The target is a NUDIX domain-containing protein from the Terrabacteria group, or possibly one domain of it.

Target sequence: MNSWDFCLGRSVYVADYIKEVREKVGSMPLVVSVAGCLILDDQNRVLLQHRTDNQYWSHPGGAVEVGESVEDTVRREVFEETGLRVIELQLFHIYSGDSQHYIYPNGDEVYFVNVIYICTNYEGTPAADELETKDVQFFDLESLPPMTSNNRTILEDFKKQGGIDE

The starting design is a 67-residue minibinder: MRVRRFKVQSPEDALRKIREVVGDDPTLRIAYLSESSGYAEADALNKDGRLVAYVARFRDRLFINEL

Co-folded model of the target and the binder:
Amino acid sequence: MNSWDFCLGRSVYVADYIKEVREKVGSMPLVVSVAGCLILDDQNRVLLQHRTDNQYWSHPGGAVEVGESVEDTVRREVFEETGLRVIELQLFHIYSGDSQHYIYPNGDEVYFVNVIYICTNYEGTPAADELETKDVQFFDLESLPPMTSNNRTILEDFKKQGGIDE
Amino acid sequence: MRVRRFKVQSPEDALRKIREVVGDDPTLRIAYLSESSGYAEADALNKDGRLVAYVARFRDRLFINEL
Repeated sequence: MNSWDFCLGRSVYVADYIKEVREKVGSMPLVVSVAGCLILDDQNRVLLQHRTDNQYWSHPGGAVEVGESVEDTVRREVFEETGLRVIELQLFHIYSGDSQHYIYPNGDEVYFVNVIYICTNYEGTPAADELETKDVQFFDLESLPPMTSNNRTILEDFKKQGGIDE
Repeated sequence: MRVRRFKVQSPEDALRKIREVVGDDPTLRIAYLSESSGYAEADALNKDGRLVAYVARFRDRLFINEL
């Protein structure tokens, strides 16, 4: 059994960073790094997940954790949310500023630094997360499902840049 | 089909969860390891050597995607 690093774990324990910060600072605005991925199949369709909490579709992604690179964040979030194993990532764009400003229902306020990758080289068959995702499907870029305006803008930017060109 | 997630307390606990999902005597074949964060991905092979799941671990979180 080759389980050395997987089962033994590198025990640099890092507590839930964002929760700990909120406990100390309350609802003040935070800058939070997030990373996500536009996963494309060989028909140039994009993989989206249907969230249970707001009924919108989105690309996979999530918050960068303490000690994590943005690429490792994407690998982890893609696996966790879709079951796919990323082989190769290509940086697409970094979104920041006023377009990344959010106020959650509980009053928490954030500005994301949102790093978006493209992935066309991956392994596995998409599977939904058992807790947070109703469904995971590939969509034609010309027939996108309901998405938040920010997430739709990311896909529209991808389409404008040719998406699939050189 | 669903990606299953578990909170695990030790490498030994992670192995127990994997056995519960894929059966006894699995072989784990490392596919990716981050030296900086410790994030890891592996193939889970059953006792017959057949690939039956992809697994990933980040700190106290274990994810299993049965194939």

The site combines a target helix carrying D72, R75, R76, F79 and E80 with acidic loops around E65 and D129, nearby R85, and the N-terminal segment. All structures and outcomes here come from computation, with no experimental measurement. Each candidate makes swaps in the template, meaning the best binder so far.

## Candidate 1

With V3D and F58A, predicted binding strength is far lower than for the starting template. Binder V3 rested against target E80 and A127 and paired its backbone with A128 and E130, whereas aspartate finds no lasting partner. Alanine at 58 keeps target R76 but loses E65 and E68, and the binder shifts.

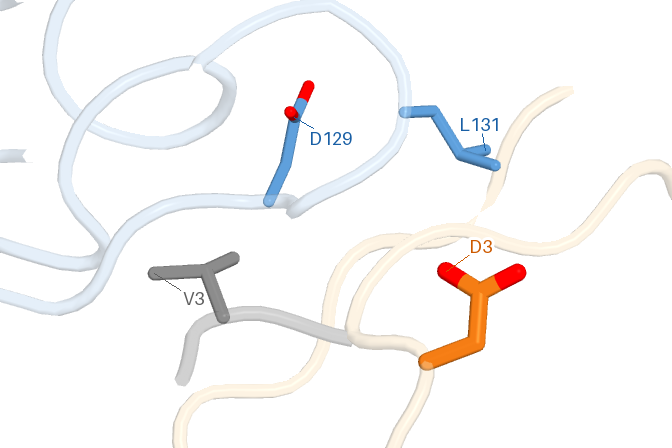
V3D near target D129 and L131, with the old binder laid onto the new pose (old side chain gray, new orange, target blue). Dashes in these pictures mark polar contacts in a single prediction; the text counts only contacts that most of the models share.

## Candidate 2

Carrying A42S and F58Y, the modelled complex appears less stable. Serine still meets target F6, but tyrosine retains only R76, losing E65 and E68. The added hydroxyl may fit poorly there.

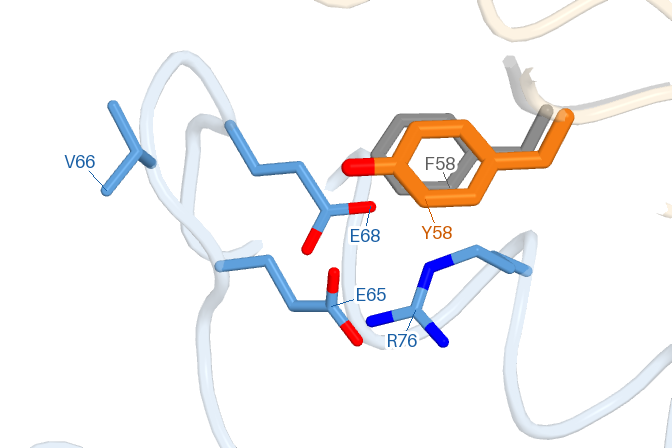
F58Y with target E65, V66, E68 and R76.

## Candidate 3

For L28E and R59L, predicted affinity is sharply diminished. Binder R59 gives up its salt bridge to target E65 and hydrogen bond to the V66 backbone, leaving a leucine that only grazes V12 and V14. The new glutamate reaches target W4 and the D5 backbone, but D5's negative charge probably repels it.

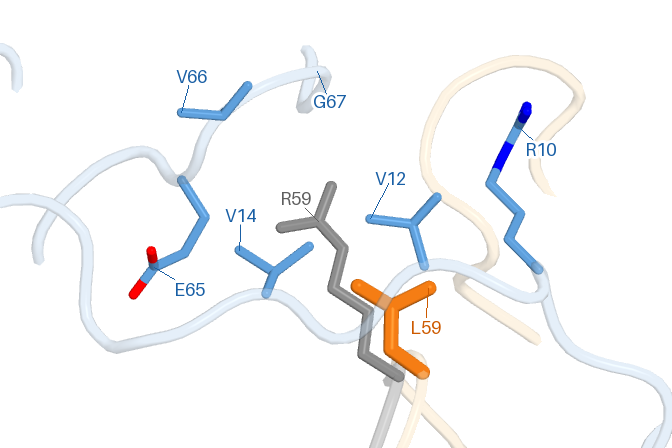
R59L with target V12, V14, E65 and V66.

## Candidate 4

Upon V3R and L62F, the complex is predicted to form less readily. Arginine hydrogen-bonds to the target backbone at F79 to E81 and A127, and phenylalanine newly reaches F6. However, valine's backbone pairing disappears and binder R2 lets go of target A128 to E130, which may outweigh those gains.

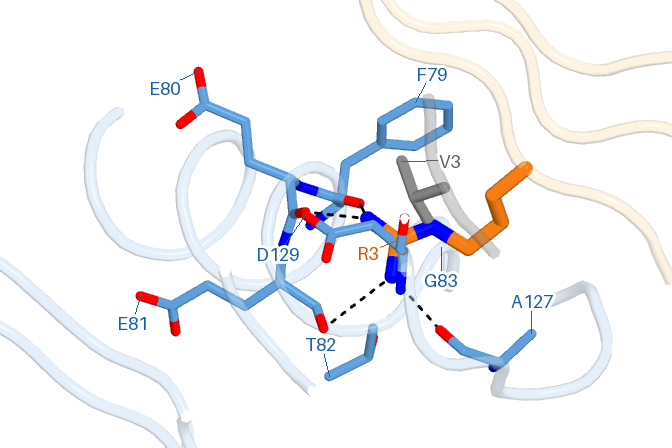
V3R with target F79, E80, E81 and A127.

## Candidate 5

A56L and N65I are expected to reduce binding greatly. Both positions still touch target F79, but isoleucine cannot reproduce asparagine's hydrogen bond to the G83 backbone. The binder shifts and its R2 loses contacts, perhaps because leucine needs more room than alanine.

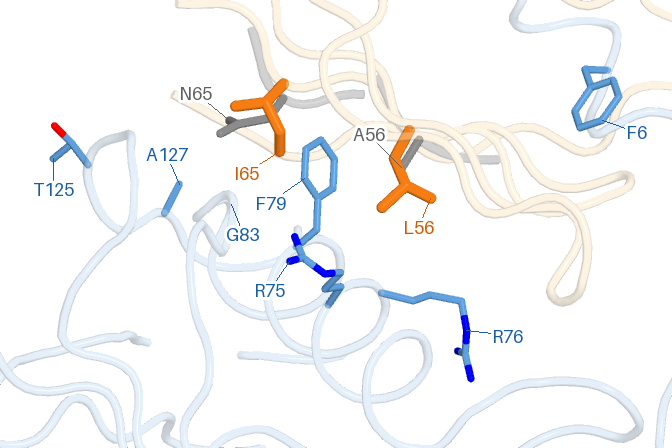
N65I and A56L with target F79 and G83.

## Candidate 6

Following R61W and F63A, the computed complex is less stable. Tryptophan forfeits arginine's salt bridge to target E65 and finds no consistent replacement. Alanine keeps target F79 but no longer reaches E80, so both swaps remove contact.

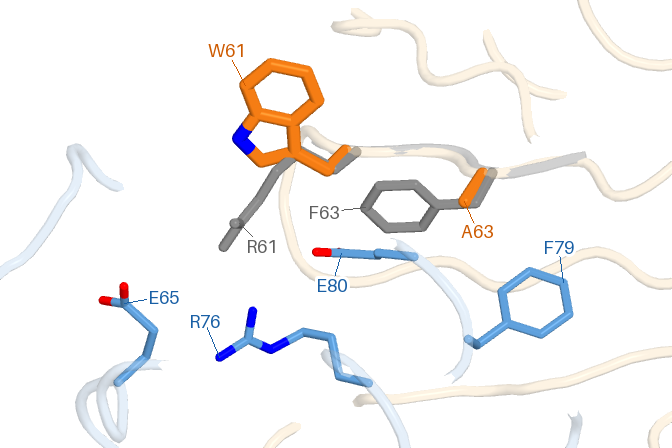
F63A and R61W with target E65, R76, F79 and E80.

## Candidate 7

With V3R and A56V, predicted binding strength is lower than the template's. Valine at 56 still sits against target F79. Arginine again trades backbone pairing for other hydrogen bonds while binder R2 releases target A128 to E130. The repetition suggests that a long side chain at 3 disturbs this loop contact.

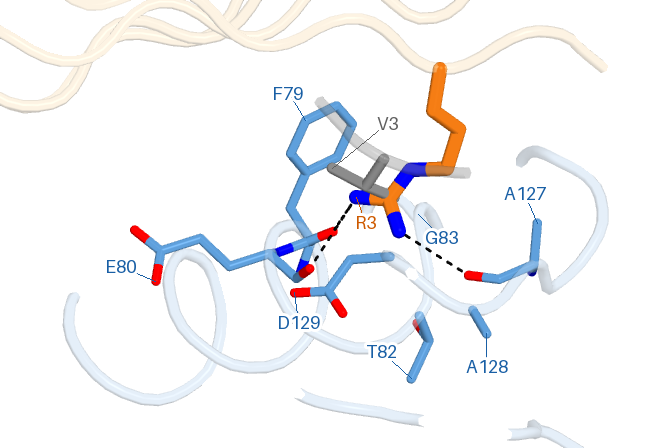
V3R with target F79, E80, A127 and D129.

## Candidate 8

Carrying Y54F and R57K, the modelled complex appears about as stable as the template's. Phenylalanine preserves tyrosine's contacts with target F79, R85 and E123, so the hydroxyl looks dispensable. Position 57 moves from target F6 to L8. Neither swap is kept.

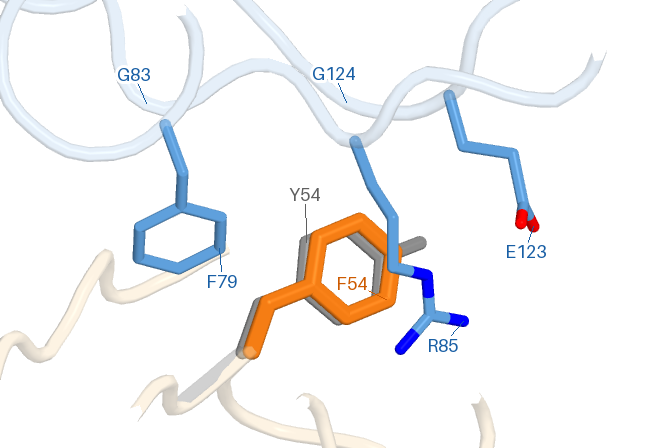
Y54F with target F79, R85 and E123.

## Candidate 9

For L33F and G38R, predicted affinity is essentially retained. Position 33 has no persistent contact before or after, and 38 only brushes target R10 either way. Binder R59 loses its salt bridge to target E65, so that bridge may not be essential. The template stays.

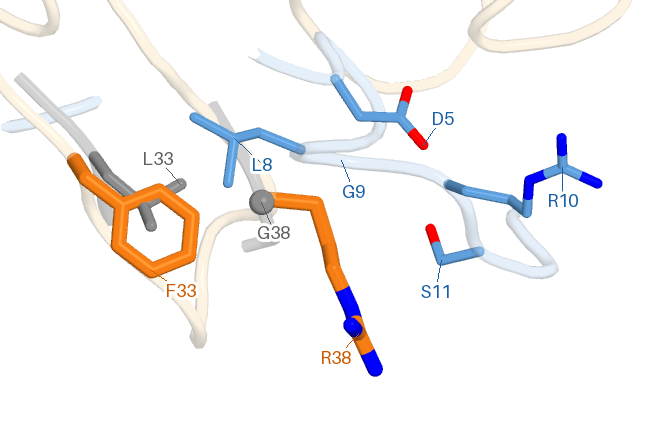
G38R and L33F with target L8, G9 and R10.

## Candidate 10

Upon E35L and E41Y, the complex is predicted to form far less readily. Position 35 loses only a faint touch on target R10, while tyrosine keeps R85 and adds R75, R76 and F79. These contacts don't explain the drop, though removing negative charge near target arginines could matter.

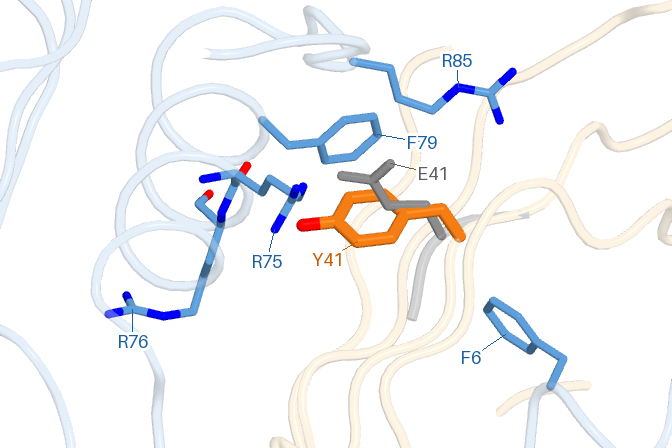
E41Y with target R75, R76, F79 and R85.

## Candidate 11

Y32H and E41D are expected to reduce binding. Histidine keeps the hydrogen bond to target D72 and the contact with R75, and aspartate still touches R85. The cause is unclear, although both side chains are shorter and may fit less snugly.

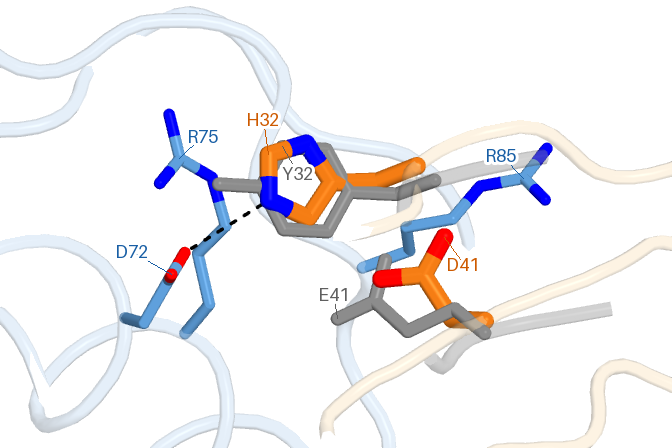
Y32H and E41D with target D72, R75 and R85.

## Candidate 12

Following L33R and Y39E, the computed complex is much less stable. Arginine gains hydrogen bonds to the target backbone at D5 and L8. However, the ring that lay against target R75 and R76 becomes a carboxylate near E65 and E68, where repulsion is likely. Binder F58 also loses those glutamates.

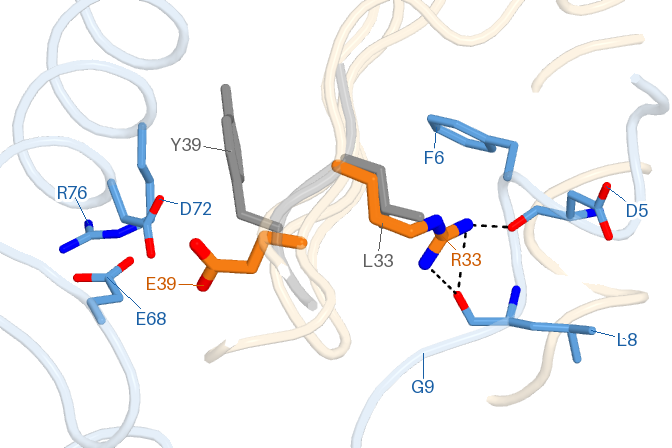
Y39E and L33R with target D5, L8, E68 and R76.

## Candidate 13

With Y54L and L67Q, predicted binding strength is higher than the template's. Leucine keeps target F79 and R85 while giving up E123. Glutamine lightly touches target G124 and T125, where the old leucine had no stable contact. A compact hydrophobe and a polar end may suit these spots, though their effects can't be separated. Both swaps enter the template.

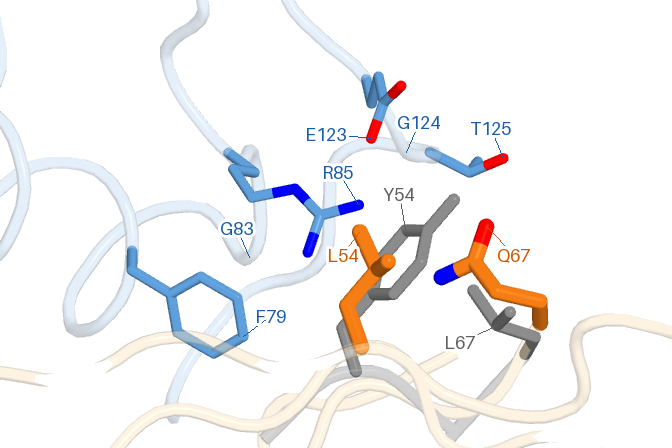
Y54L and L67Q with target F79, R85, G124 and T125.

## Candidate 14

Carrying S34R and A56V, the modelled complex appears less stable. Serine's hydrogen bond to target D72 gives way to an arginine beside R75, a probably repulsive pairing. Valine still touches target F79, but the binder shifts and loses contact with S3 and C7.

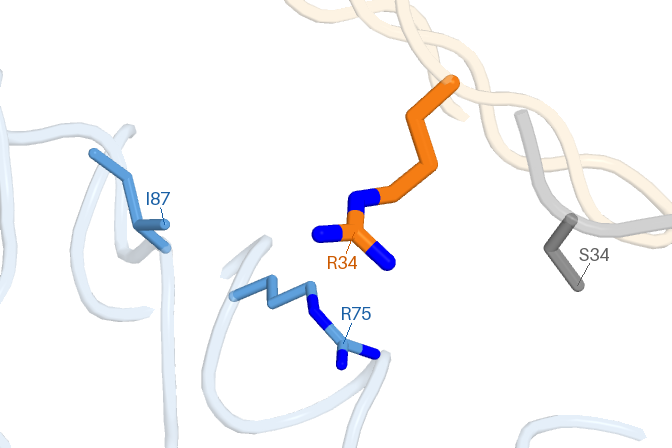
S34R near target R75 and I87, with the old binder laid onto the new pose.

## Candidate 15

For V3I and R57E, predicted affinity is sharply diminished, and no binding arrangement can be modelled reliably. Binder V3 had contacted target A127 and A128, and R57 had touched F6. Extra bulk at 3 or charge reversal against an acidic target could be responsible, but there are no dependable new contacts to check.

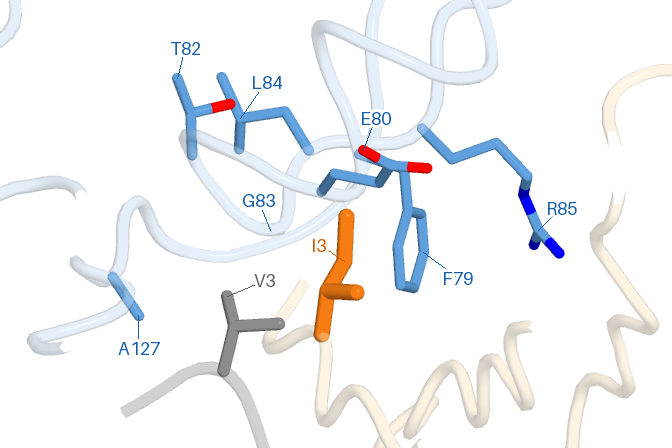
V3I near target E80, G83 and A127, with the variant laid onto the earlier design's pose.

## Candidate 16

Upon F63Q and N65R, the complex is predicted to form about as readily. Glutamine keeps target F79 and E80 and adds a hydrogen bond to the E80 backbone. Arginine trades hydrogen bonds to the target backbone at G83 and T125 for F79, E80 and A127, while binder V3 loses A127 and A128. Gains and losses seem to cancel, and the template stays.

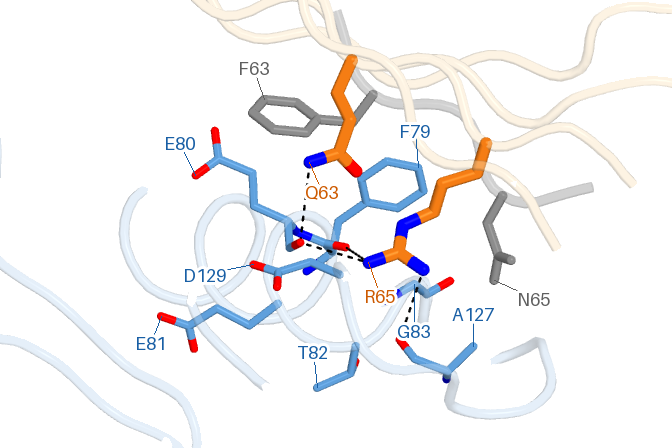
N65R and F63Q with target F79, E80, G83 and A127.

## Candidate 17

R5K and L33Y are expected to improve binding. Lysine preserves the salt bridges to target E80 and D129 and now lies against both, instead of L131. Tyrosine just reaches target R10, where leucine had no regular partner. The shorter cation may nestle better between the acids, but neither swap is tested alone. Both are carried forward.

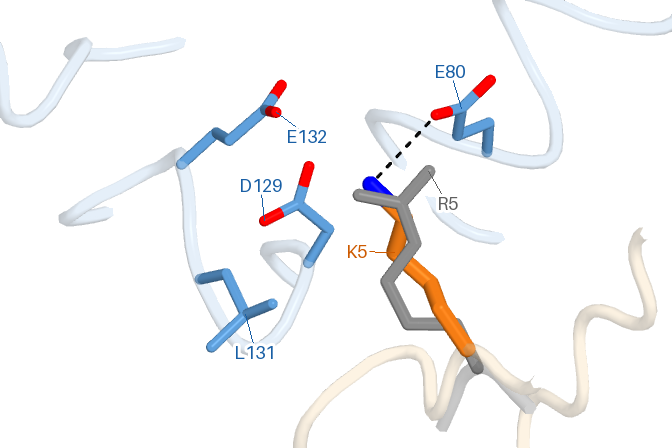
R5K with target E80, D129 and L131.

## Candidate 18

Following A31D and R59F, the computed complex is less stable. Aspartate gains a salt bridge to target R85, but binder E41 loses its own. Phenylalanine keeps target Y13 while dropping E65 and V66, and binder R61 also releases E65. The new bridge apparently cannot cover these losses.

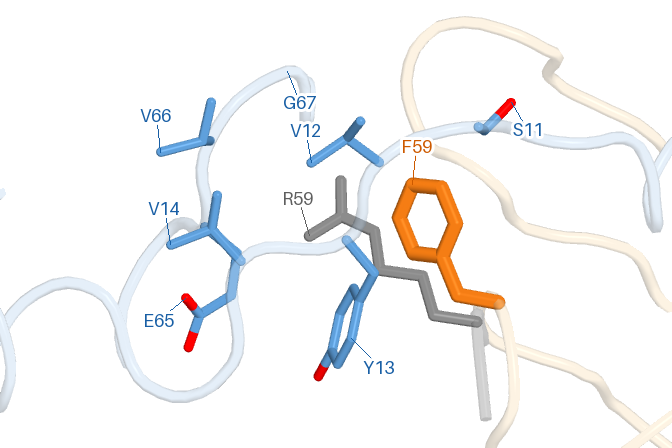
R59F with target Y13, E65 and V66.

## Candidate 19

With L54Y and F58H, predicted binding strength is lower than the template's. Tyrosine adds target E123 and G124 to F79 and R85, while histidine hydrogen-bonds to E65 and keeps E68 and R76. The contacts offer no clear explanation, but the result fits a preference for leucine at 54, phenylalanine at 58, or both.

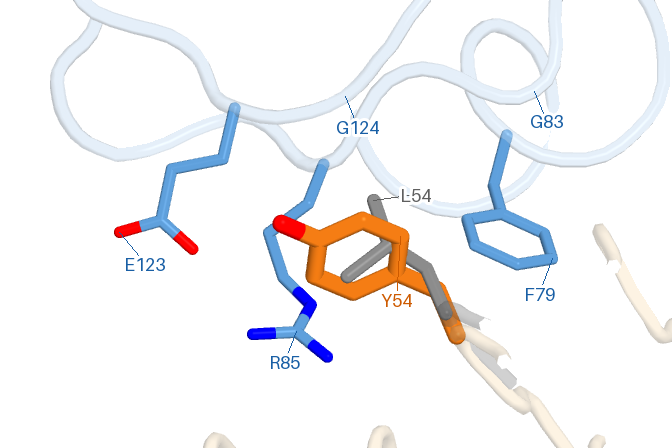
L54Y with target F79, R85, E123 and G124.

## The resulting design

The best design overall is candidate 17, combining Y54L, L67Q, R5K and L33Y. It is predicted to bind better than the start, with a confidently modelled interface.

Final sequence: MRVRKFKVQSPEDALRKIREVVGDDPTLRIAYYSESSGYAEADALNKDGRLVALVARFRDRLFINEQ

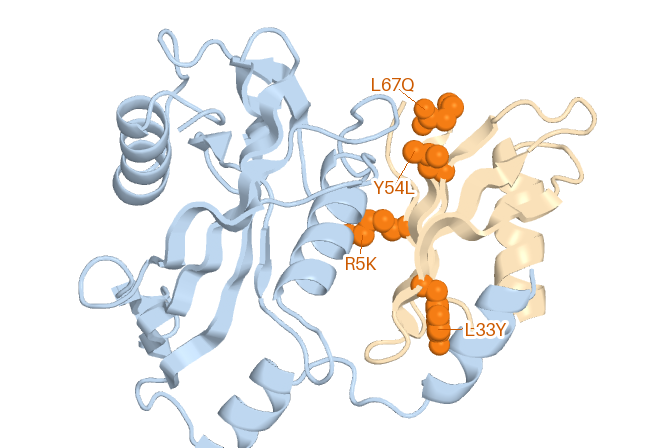
The final complex, with the target pale blue, the binder pale orange and side chains that differ from the start as orange spheres.

## What this target wants

Since swaps came in pairs, the preferences at single positions are inferences. Around target F79, the predictions favor compact hydrophobes, L54 and A56 on the binder. Binder F63 and N65 complete that patch, and glutamine with arginine is a tolerated replacement. Along the target helix, they favor binder Y32, Y39 and F58 against R75 and R76, with small polar S34 and S37 hydrogen-bonding to D72.

They also favor complementary charges: binder K5 between target E80 and D129, R59 and R61 toward E65, and E41 and D43 toward R85. Binder R2 and V3 hold the target loop around A128, largely through its backbone. At the edges, the best design has Y33 and Q67.

The predictions argue against acids near target D5, E65 or E68, arginine at binder 34 beside target R75, enlarging binder 56, and replacing V3 or F58. Extra contacts alone are a poor guide, since several candidates gain them and still lose predicted affinity.